# Fitting a nanobody to a Veillonella carrier-like protein

How does a binder grip a surface where hydrophobic side chains lie among acidic and polar ones? It has to cover the greasy patches while finding partners for any polar groups it cuts off from water. That is the problem posed by this site on a putative Se/S carrier protein-like domain-containing protein from Veillonella.

Target sequence: MVGGEALENKKLLVVFTSYYFGDKADKLLTELEVPHQLMATPPELYDMCGLSVQIDPSIVEQVQTILKEHKISTSGLFWYEKGELAVPYKD

Starting nanobody: EVQLVESGGGVVQPGGSLRLSCAASGFTFSKYNMSWVRQAPGKGPEWVSSIFAKRGYILYADSVKGRFTISRDNSKNTLYLQMNSLRPEDTALYYCAKEDKETLALEYSSQGTLVTVSS

Co-folded model of the target and the binder:
């Protein structure tokens, strides 16, 4: 779907390999004023509790580029809706 | 009311150049990160480039790095995209977009400006 309307209700969840990387990502995205929302990793997505950020799909490539350039390690990227099982992004 | 109006699209041959403009109104342009997004026929939106409000920090998708240059003129509330060495793969409808902290989403117009690269 393309245009000036609000994007879909589904968000993407970026899951990090550690609290360290999640915290680093949150601070970096906040300093750059990139829209995101920090949250605890849903239990069904990860074997252990961790930090994740929720982003809109429209900025996913921008965010991935930022994380790559700053060497921030992620475990995966998932389509996320509260109350539903997460689905891997792009696969 | 946020308004973003793209212009500068057209038909060019491979290797050609185009400069896109985006006139912005309805918000304090200088305070927001701005992006270019494109959508090729039958494909989903693809992020192209962003220019940040803070320190003029700039990012490019790998597919355009070295060929495209994003810029902004805060005194004119205008975002630009200089596209050089154009390829058929760059054919798409191009949108400028504002990052919205409330919705977390890119906000862009329904029109865009069409770039067609064909031999």
């Amino acid at each position: 779907m393309v245009g000036g309307e609000a994007l879909e209700n589904k968000k993407l969840l970026v899951v990090f390999t550690s609290y360290y990387f999640g915290d680093k990502a949150d601070k970096l995205l906040t300093e750059l004023e990139v829209p995101h929302q920090l949250m605890a990793t849903p239990p069904e997505l990860y074997d252990m509790c961790g930090l994740s950020v929720q982003i809109d799909p429209s900025i996913v490539e921008q965010v991935q580029t930022i994380l790559k350039e700053h060497k921030i390690s992620t475990s995966g990227l998932f389509w996320y809706e509260k109350g539903e099982l997460a689905v891997p992004y792009k696969d | 009311e946020v308004q973003l109006v793209e212009s500068g699209g057209g038909v060019v041959q491979p290797g050609g150049s185009l400069r896109l403009s985006c006139a912005a109104s309805g918000f304090t342009f200088s305070k927001y990160n701005m992006s270019w997004v494109r959508q090729a026929p039958g494909k989903g939106p693809e992020w192209v480039s962003s220019i940040f409000a803070k320190r003029g920090y700039i990012l490019y998708a790998d597919s355009v790095k070295g060929r495209f240059t994003i810029s902004r003129d805060n005194s004119k509330n205008t975002l630009y995209l200089q596209m050089n060495s154009l390829r058929p793969e760059d054919t798409a409808l191009y949108y400028c977009a504002k990052e919205d902290k409330e919705t977390l989403a890119l906000e862009y117009s329904s029109q865009g400006t069409l770039v067609t690269v064909s031999s």

All structures and outcomes here are model predictions, not experimental findings. Numbering is sequential along each chain, with no antibody scheme.

Initially, binder Trp47, Ser50, Phe52, Tyr57 and Leu59 face the target helices bearing Leu32, Gln62 and Ile66. The binder's third variable loop, CDR3, meets target loops around Pro35 and Asp56. Each round makes replacements in the baseline, the best design so far.

## The CDR2 and CDR3 loops

Problem 1: What follows from F52Y and L104S, which make two hydrophobic binder residues more polar?

Solution: Predicted affinity decreases. Phe52 lay against target Leu32, Val34, Gln62 and Ile66, and Leu104 against target Pro35 and His36. The variant cannot be placed reliably, and neither replacement can be blamed alone.

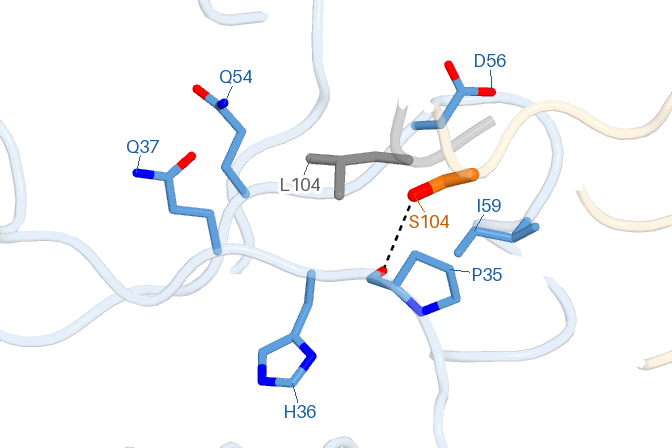
L104S near target Pro35 and His36, with the old side chain gray, the new one orange and target residues blue. Throughout, dashed lines are the polar contacts of just the one model drawn; the text counts only contacts that most of the models share.

Problem 2: What does removing a methyl group from CDR3 with A105G do?

Solution: It brings a large predicted gain and becomes the baseline. Ala105 rested on target Asp56, which glycine only grazes. Neighbouring binder Leu104, however, now reaches target Gln54 and Ile55 and forms a backbone-to-backbone hydrogen bond with Asp56. Glycine's small size or flexibility probably lets the loop settle.

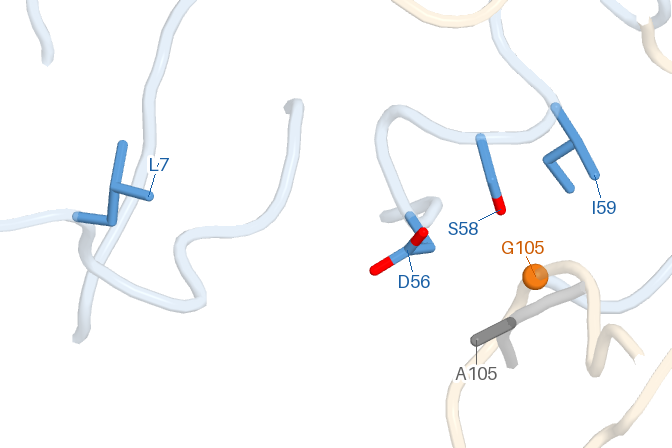
A105G beside target Asp56, Ser58 and Ile59.

Problem 3: How do K101I and L104A fare in the same loop?

Solution: Predicted binding is weaker. Ile101 loosens the lysine's contact with target Pro35, while Ala104 gives up target His36, Gln54, Ile55 and the Asp56 bond. Hydrogen bonds to target Glu33 and Lys11 also vanish, suggesting a wider disturbance.

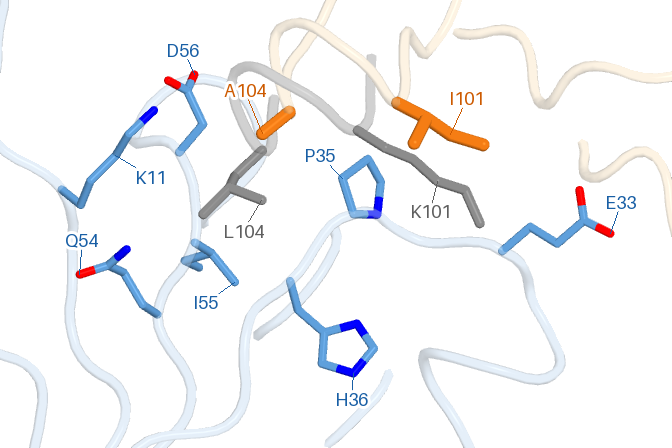
L104A and K101I with target Glu33, Pro35, His36 and Asp56.

Problem 4: Does K54S, which removes a charge from CDR2, matter?

Solution: Predicted affinity is essentially unchanged, so the baseline stays. The salt bridge to target Glu33 disappears, while binder Tyr108 gains target Ser58 and binder Phe52 loses target Gln62. The bridge may be worth little, as is common where water competes.

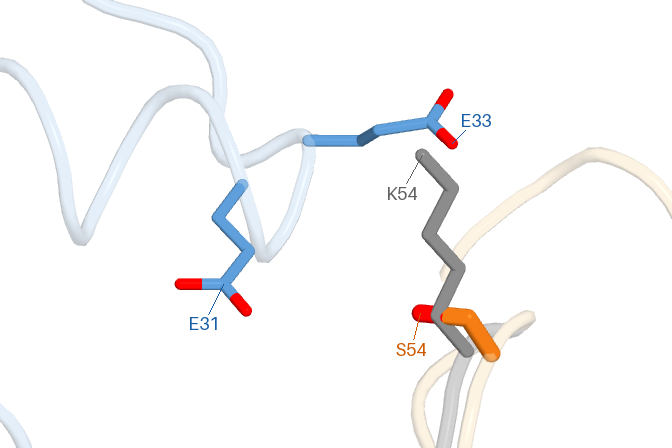
K54S opposite target Glu31 and Glu33.

Problem 5: What comes of D100N and T103S in CDR3?

Solution: Predicted affinity increases, and both are kept. Binder residue 100 still skims target Pro35, residue 103 keeps its backbone bond to target Lys11, and Leu104 adds target Gln37. Shedding negative charge near an acidic surface may help, but the two effects cannot be separated.

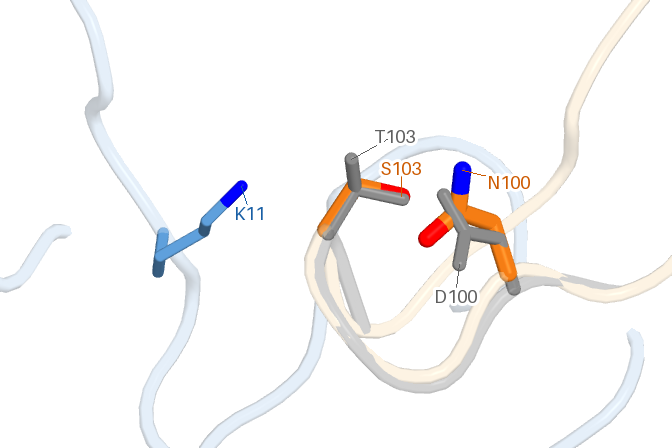
T103S and D100N, with target Lys11.

## The helix-facing side and the Lys11 contact

Problem 6: How does the interface take two aromatic rings, S50H and K54Y?

Solution: The predicted loss is large. Ser50 had hydrogen-bonded to target Gln62, and Lys54 had paired with target Glu33. No dependable arrangement emerges for the variant, so crowding is only a possible explanation.

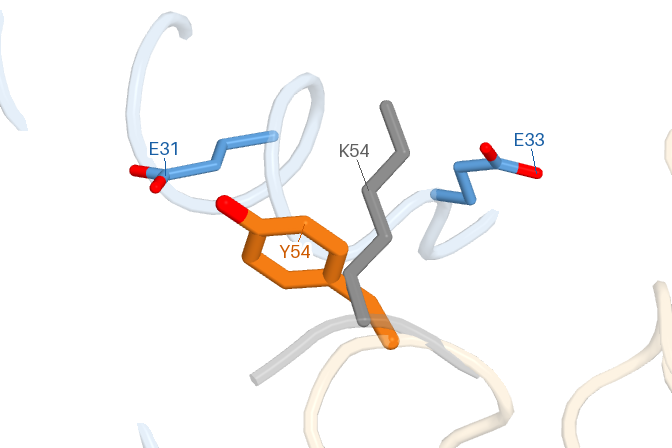
K54Y near target Glu31 and Glu33.

Problem 7: What about S35T, near target Gln62, together with S103D?

Solution: Predicted binding is much weaker. Thr35 remains marginal, Asp103 retains the backbone bond to target Lys11, and binder Lys101 gains a salt bridge to target Glu33. Yet binder Leu104 loses target Gln37 and Ile55. Perhaps the added carboxylate unsettles the loop.

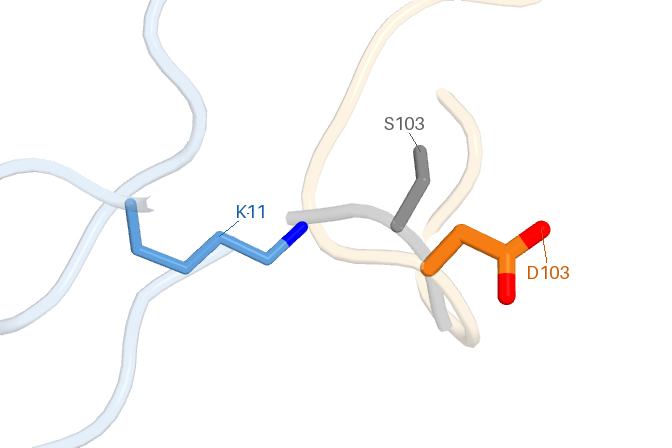
S103D beside target Lys11.

Problem 8: What happens when Y32T and F52L remove two aromatic rings?

Solution: The pair is predicted to boost binding and joins the baseline. Binder residue 32 has no stable target contact before or after. Leu52 keeps only target Leu32 among the phenylalanine's partners, and packing against target Glu31 and Gln37 is lost elsewhere. The contacts do not explain this gain.

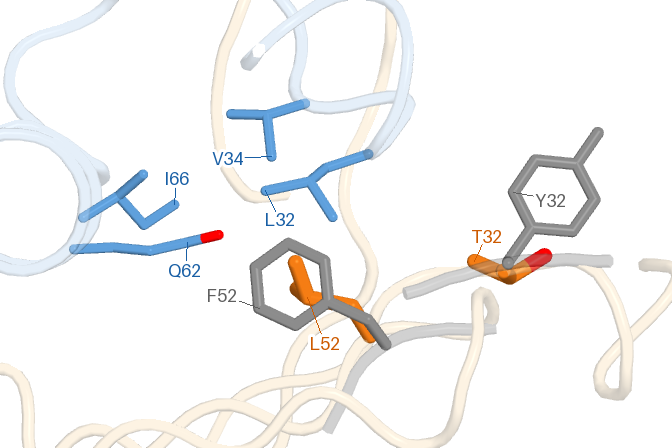
F52L and Y32T, with target Leu32, Val34, Gln62 and Ile66.

## Around target Pro35 and Gln62

Problem 9: How does CDR3 respond to N100E with L104S?

Solution: Predicted affinity decreases sharply. Glu100, like the asparagine, hardly reaches target Pro35. Ser104 rests on that proline, abandoning target His36, Gln54, Ile55 and the Asp56 bond. Lost hydrophobic packing and added negative charge could both contribute.

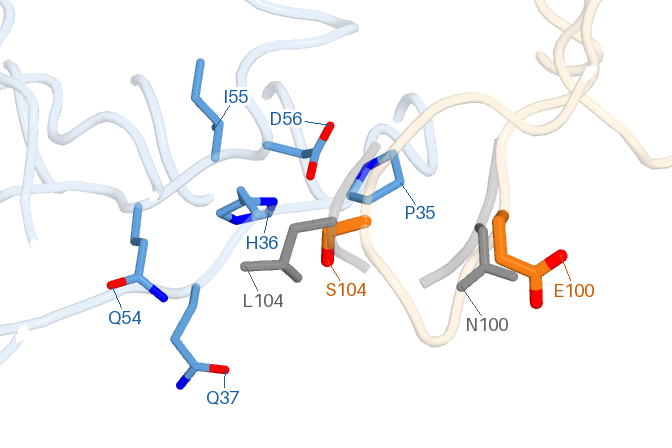
L104S and N100E, with target Pro35, His36, Ile55 and Asp56.

Problem 10: Where do L52Y and G105A lead?

Solution: They produce a large predicted loss. Leu52 had touched target Leu32, and Gly105 had lain lightly by target Asp56, but the variant has no trustworthy placement. Undoing round 2 plausibly hurts, though tyrosine may also fit poorly.

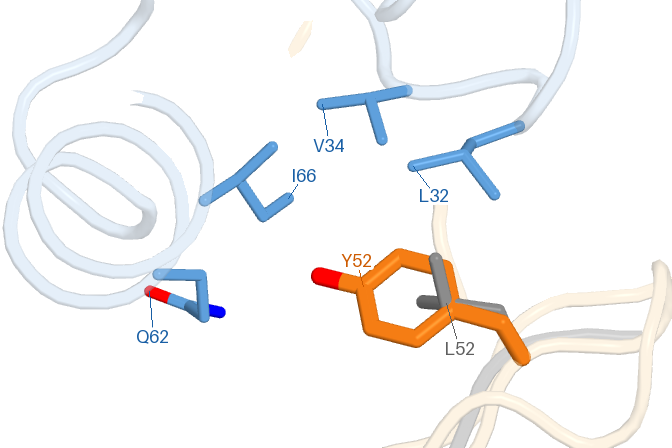
L52Y among target Leu32, Val34, Gln62 and Ile66.

Problem 11: What does L104G do on its own?

Solution: It is predicted to diminish binding. Glycine merely brushes the target, losing the leucine's packing and its backbone bond to target Asp56. This isolates position 104 and suggests that its side chain also holds the backbone in place for hydrogen bonding.

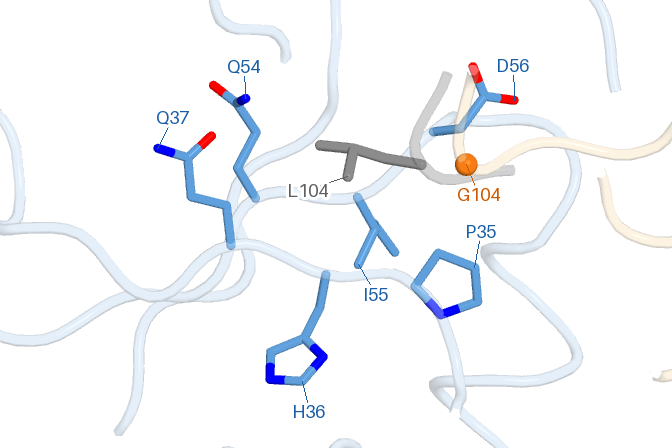
L104G near target His36, Gln54, Ile55 and Asp56.

Problem 12: And S50H on its own?

Solution: Predicted binding is far weaker. Histidine still touches target Gln62, as binder Leu59 now does, but the serine's hydrogen bond is gone. A small hydroxyl seems to suit this spot better than a ring, which could also account for round 6.

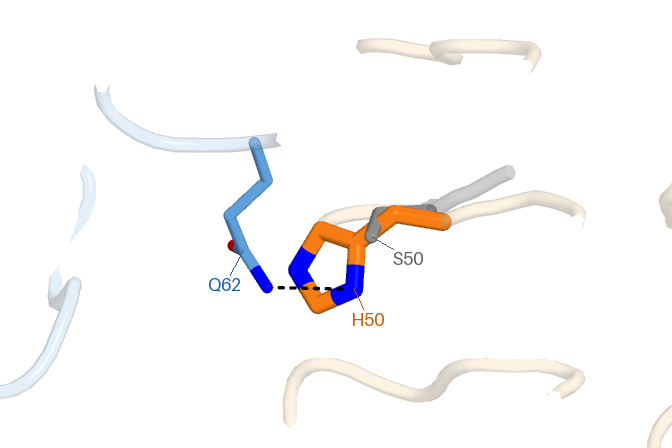
S50H against target Gln62.

Problem 13: What if E99L and S103D move a negative charge along CDR3?

Solution: The result is a predicted loss. Leu99 stays against target Pro35, but its side chain cannot hydrogen-bond to target Gln62 as glutamate did. Asp103 loses the backbone bond to target Lys11, and binder Leu104 leaves target His36. Either replacement may be responsible.

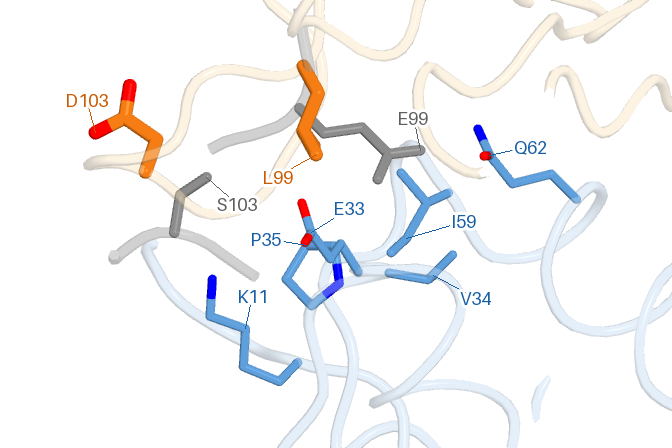
E99L and S103D, with target Lys11, Pro35 and Gln62.

## The target loops and the acidic rim

Problem 14: How do L104N and L106Y compare with the two leucines?

Solution: Predicted affinity decreases greatly. Tyr106 preserves the contacts with target Ser58 and Ile59 and adds a hydrogen bond to target Gln62. Asn104 trades all the leucine's partners for target Pro35, making it the likelier, though unproven, cause.

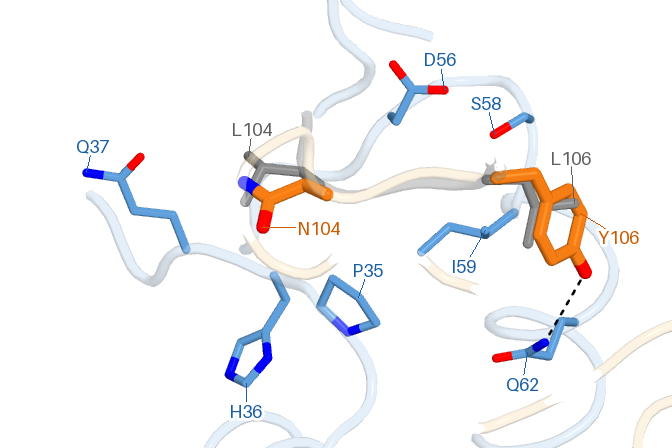
L104N and L106Y, with target Pro35, Ser58, Ile59 and Gln62.

Problem 15: What results from the charge reversal K101D combined with L104S?

Solution: A large predicted loss follows. Lys101 lay loosely near target Glu33 and Pro35, whereas Asp101 makes no lasting contact, possibly because like charges repel. Ser104 again holds only target Pro35, and hydrogen bonds to target Leu32 and Lys11 disappear.

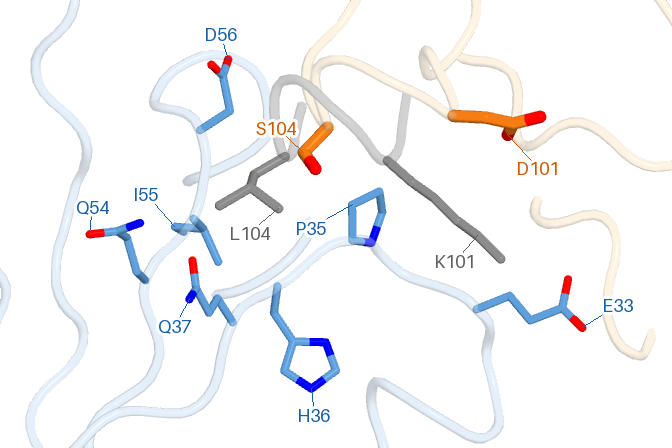
L104S and K101D, with target Glu33, Pro35 and His36.

Problem 16: What is the effect of R55H in CDR2 alongside L104S?

Solution: Predicted binding weakens. His55 makes a hydrogen bond to target Glu31 in place of the arginine's salt bridge. Ser104 only skims the target, and binder Glu99 slips off target Pro35. Removing the leucine probably contributes, but the histidine's share is unknown.

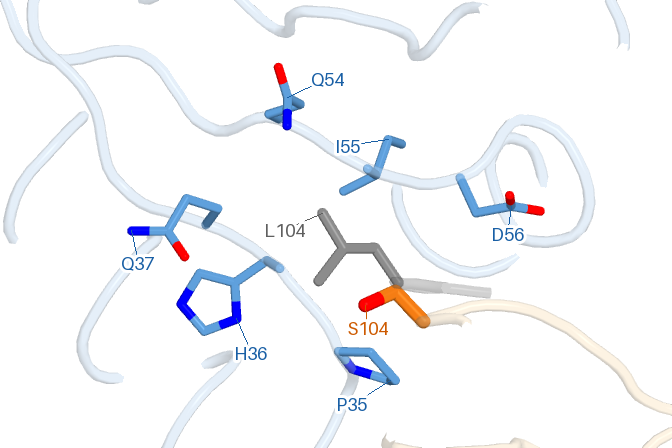
L104S near target Pro35, His36, Gln54 and Asp56.

## The whole interface

The best design comes from round 8 and carries Y32T, F52L, D100N, T103S and A105G. Its predicted binding is far stronger than the starting nanobody's, and its interface is modelled with confidence.

Final nanobody: EVQLVESGGGVVQPGGSLRLSCAASGFTFSKTNMSWVRQAPGKGPEWVSSILAKRGYILYADSVKGRFTISRDNSKNTLYLQMNSLRPEDTALYYCAKENKESLGLEYSSQGTLVTVSS

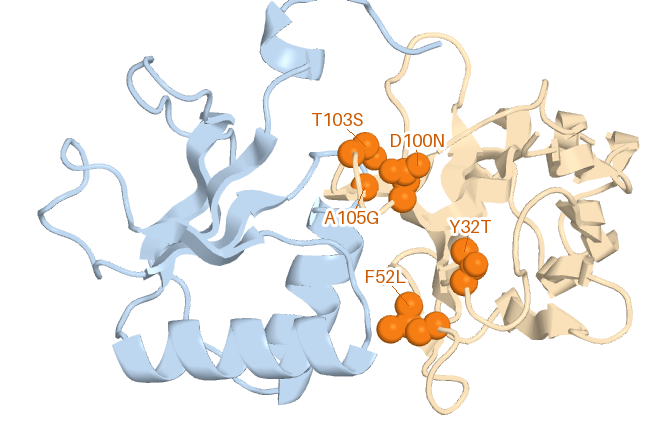
The final complex, with the target pale blue, the binder pale orange and the changed side chains as orange spheres.

The predictions favor a hydrophobic leucine at binder position 104, set against target His36, Gln54 and Ile55 with its backbone bonded to Asp56, and a glycine beside it at 105. They also favor a small hydrogen-bonding serine at binder position 50, facing target Gln62. Single replacements support all three preferences.

Evidence for binder Thr32, Leu52, Asn100 and Ser103 comes only from paired replacements. The preferred model also uses binder Glu99 to bond with target Gln62 and binder Leu106 to cover target Ser58 and Ile59. Binder Asn33, Trp47, Arg55, Tyr57 and Leu59 complete the interface, while the Lys54 salt bridge appears dispensable.

The predictions argue against small or polar residues at binder position 104 and histidine at 50. Less certainly, they disfavor tyrosine at 52 and new acidic side chains at 100, 101 or 103.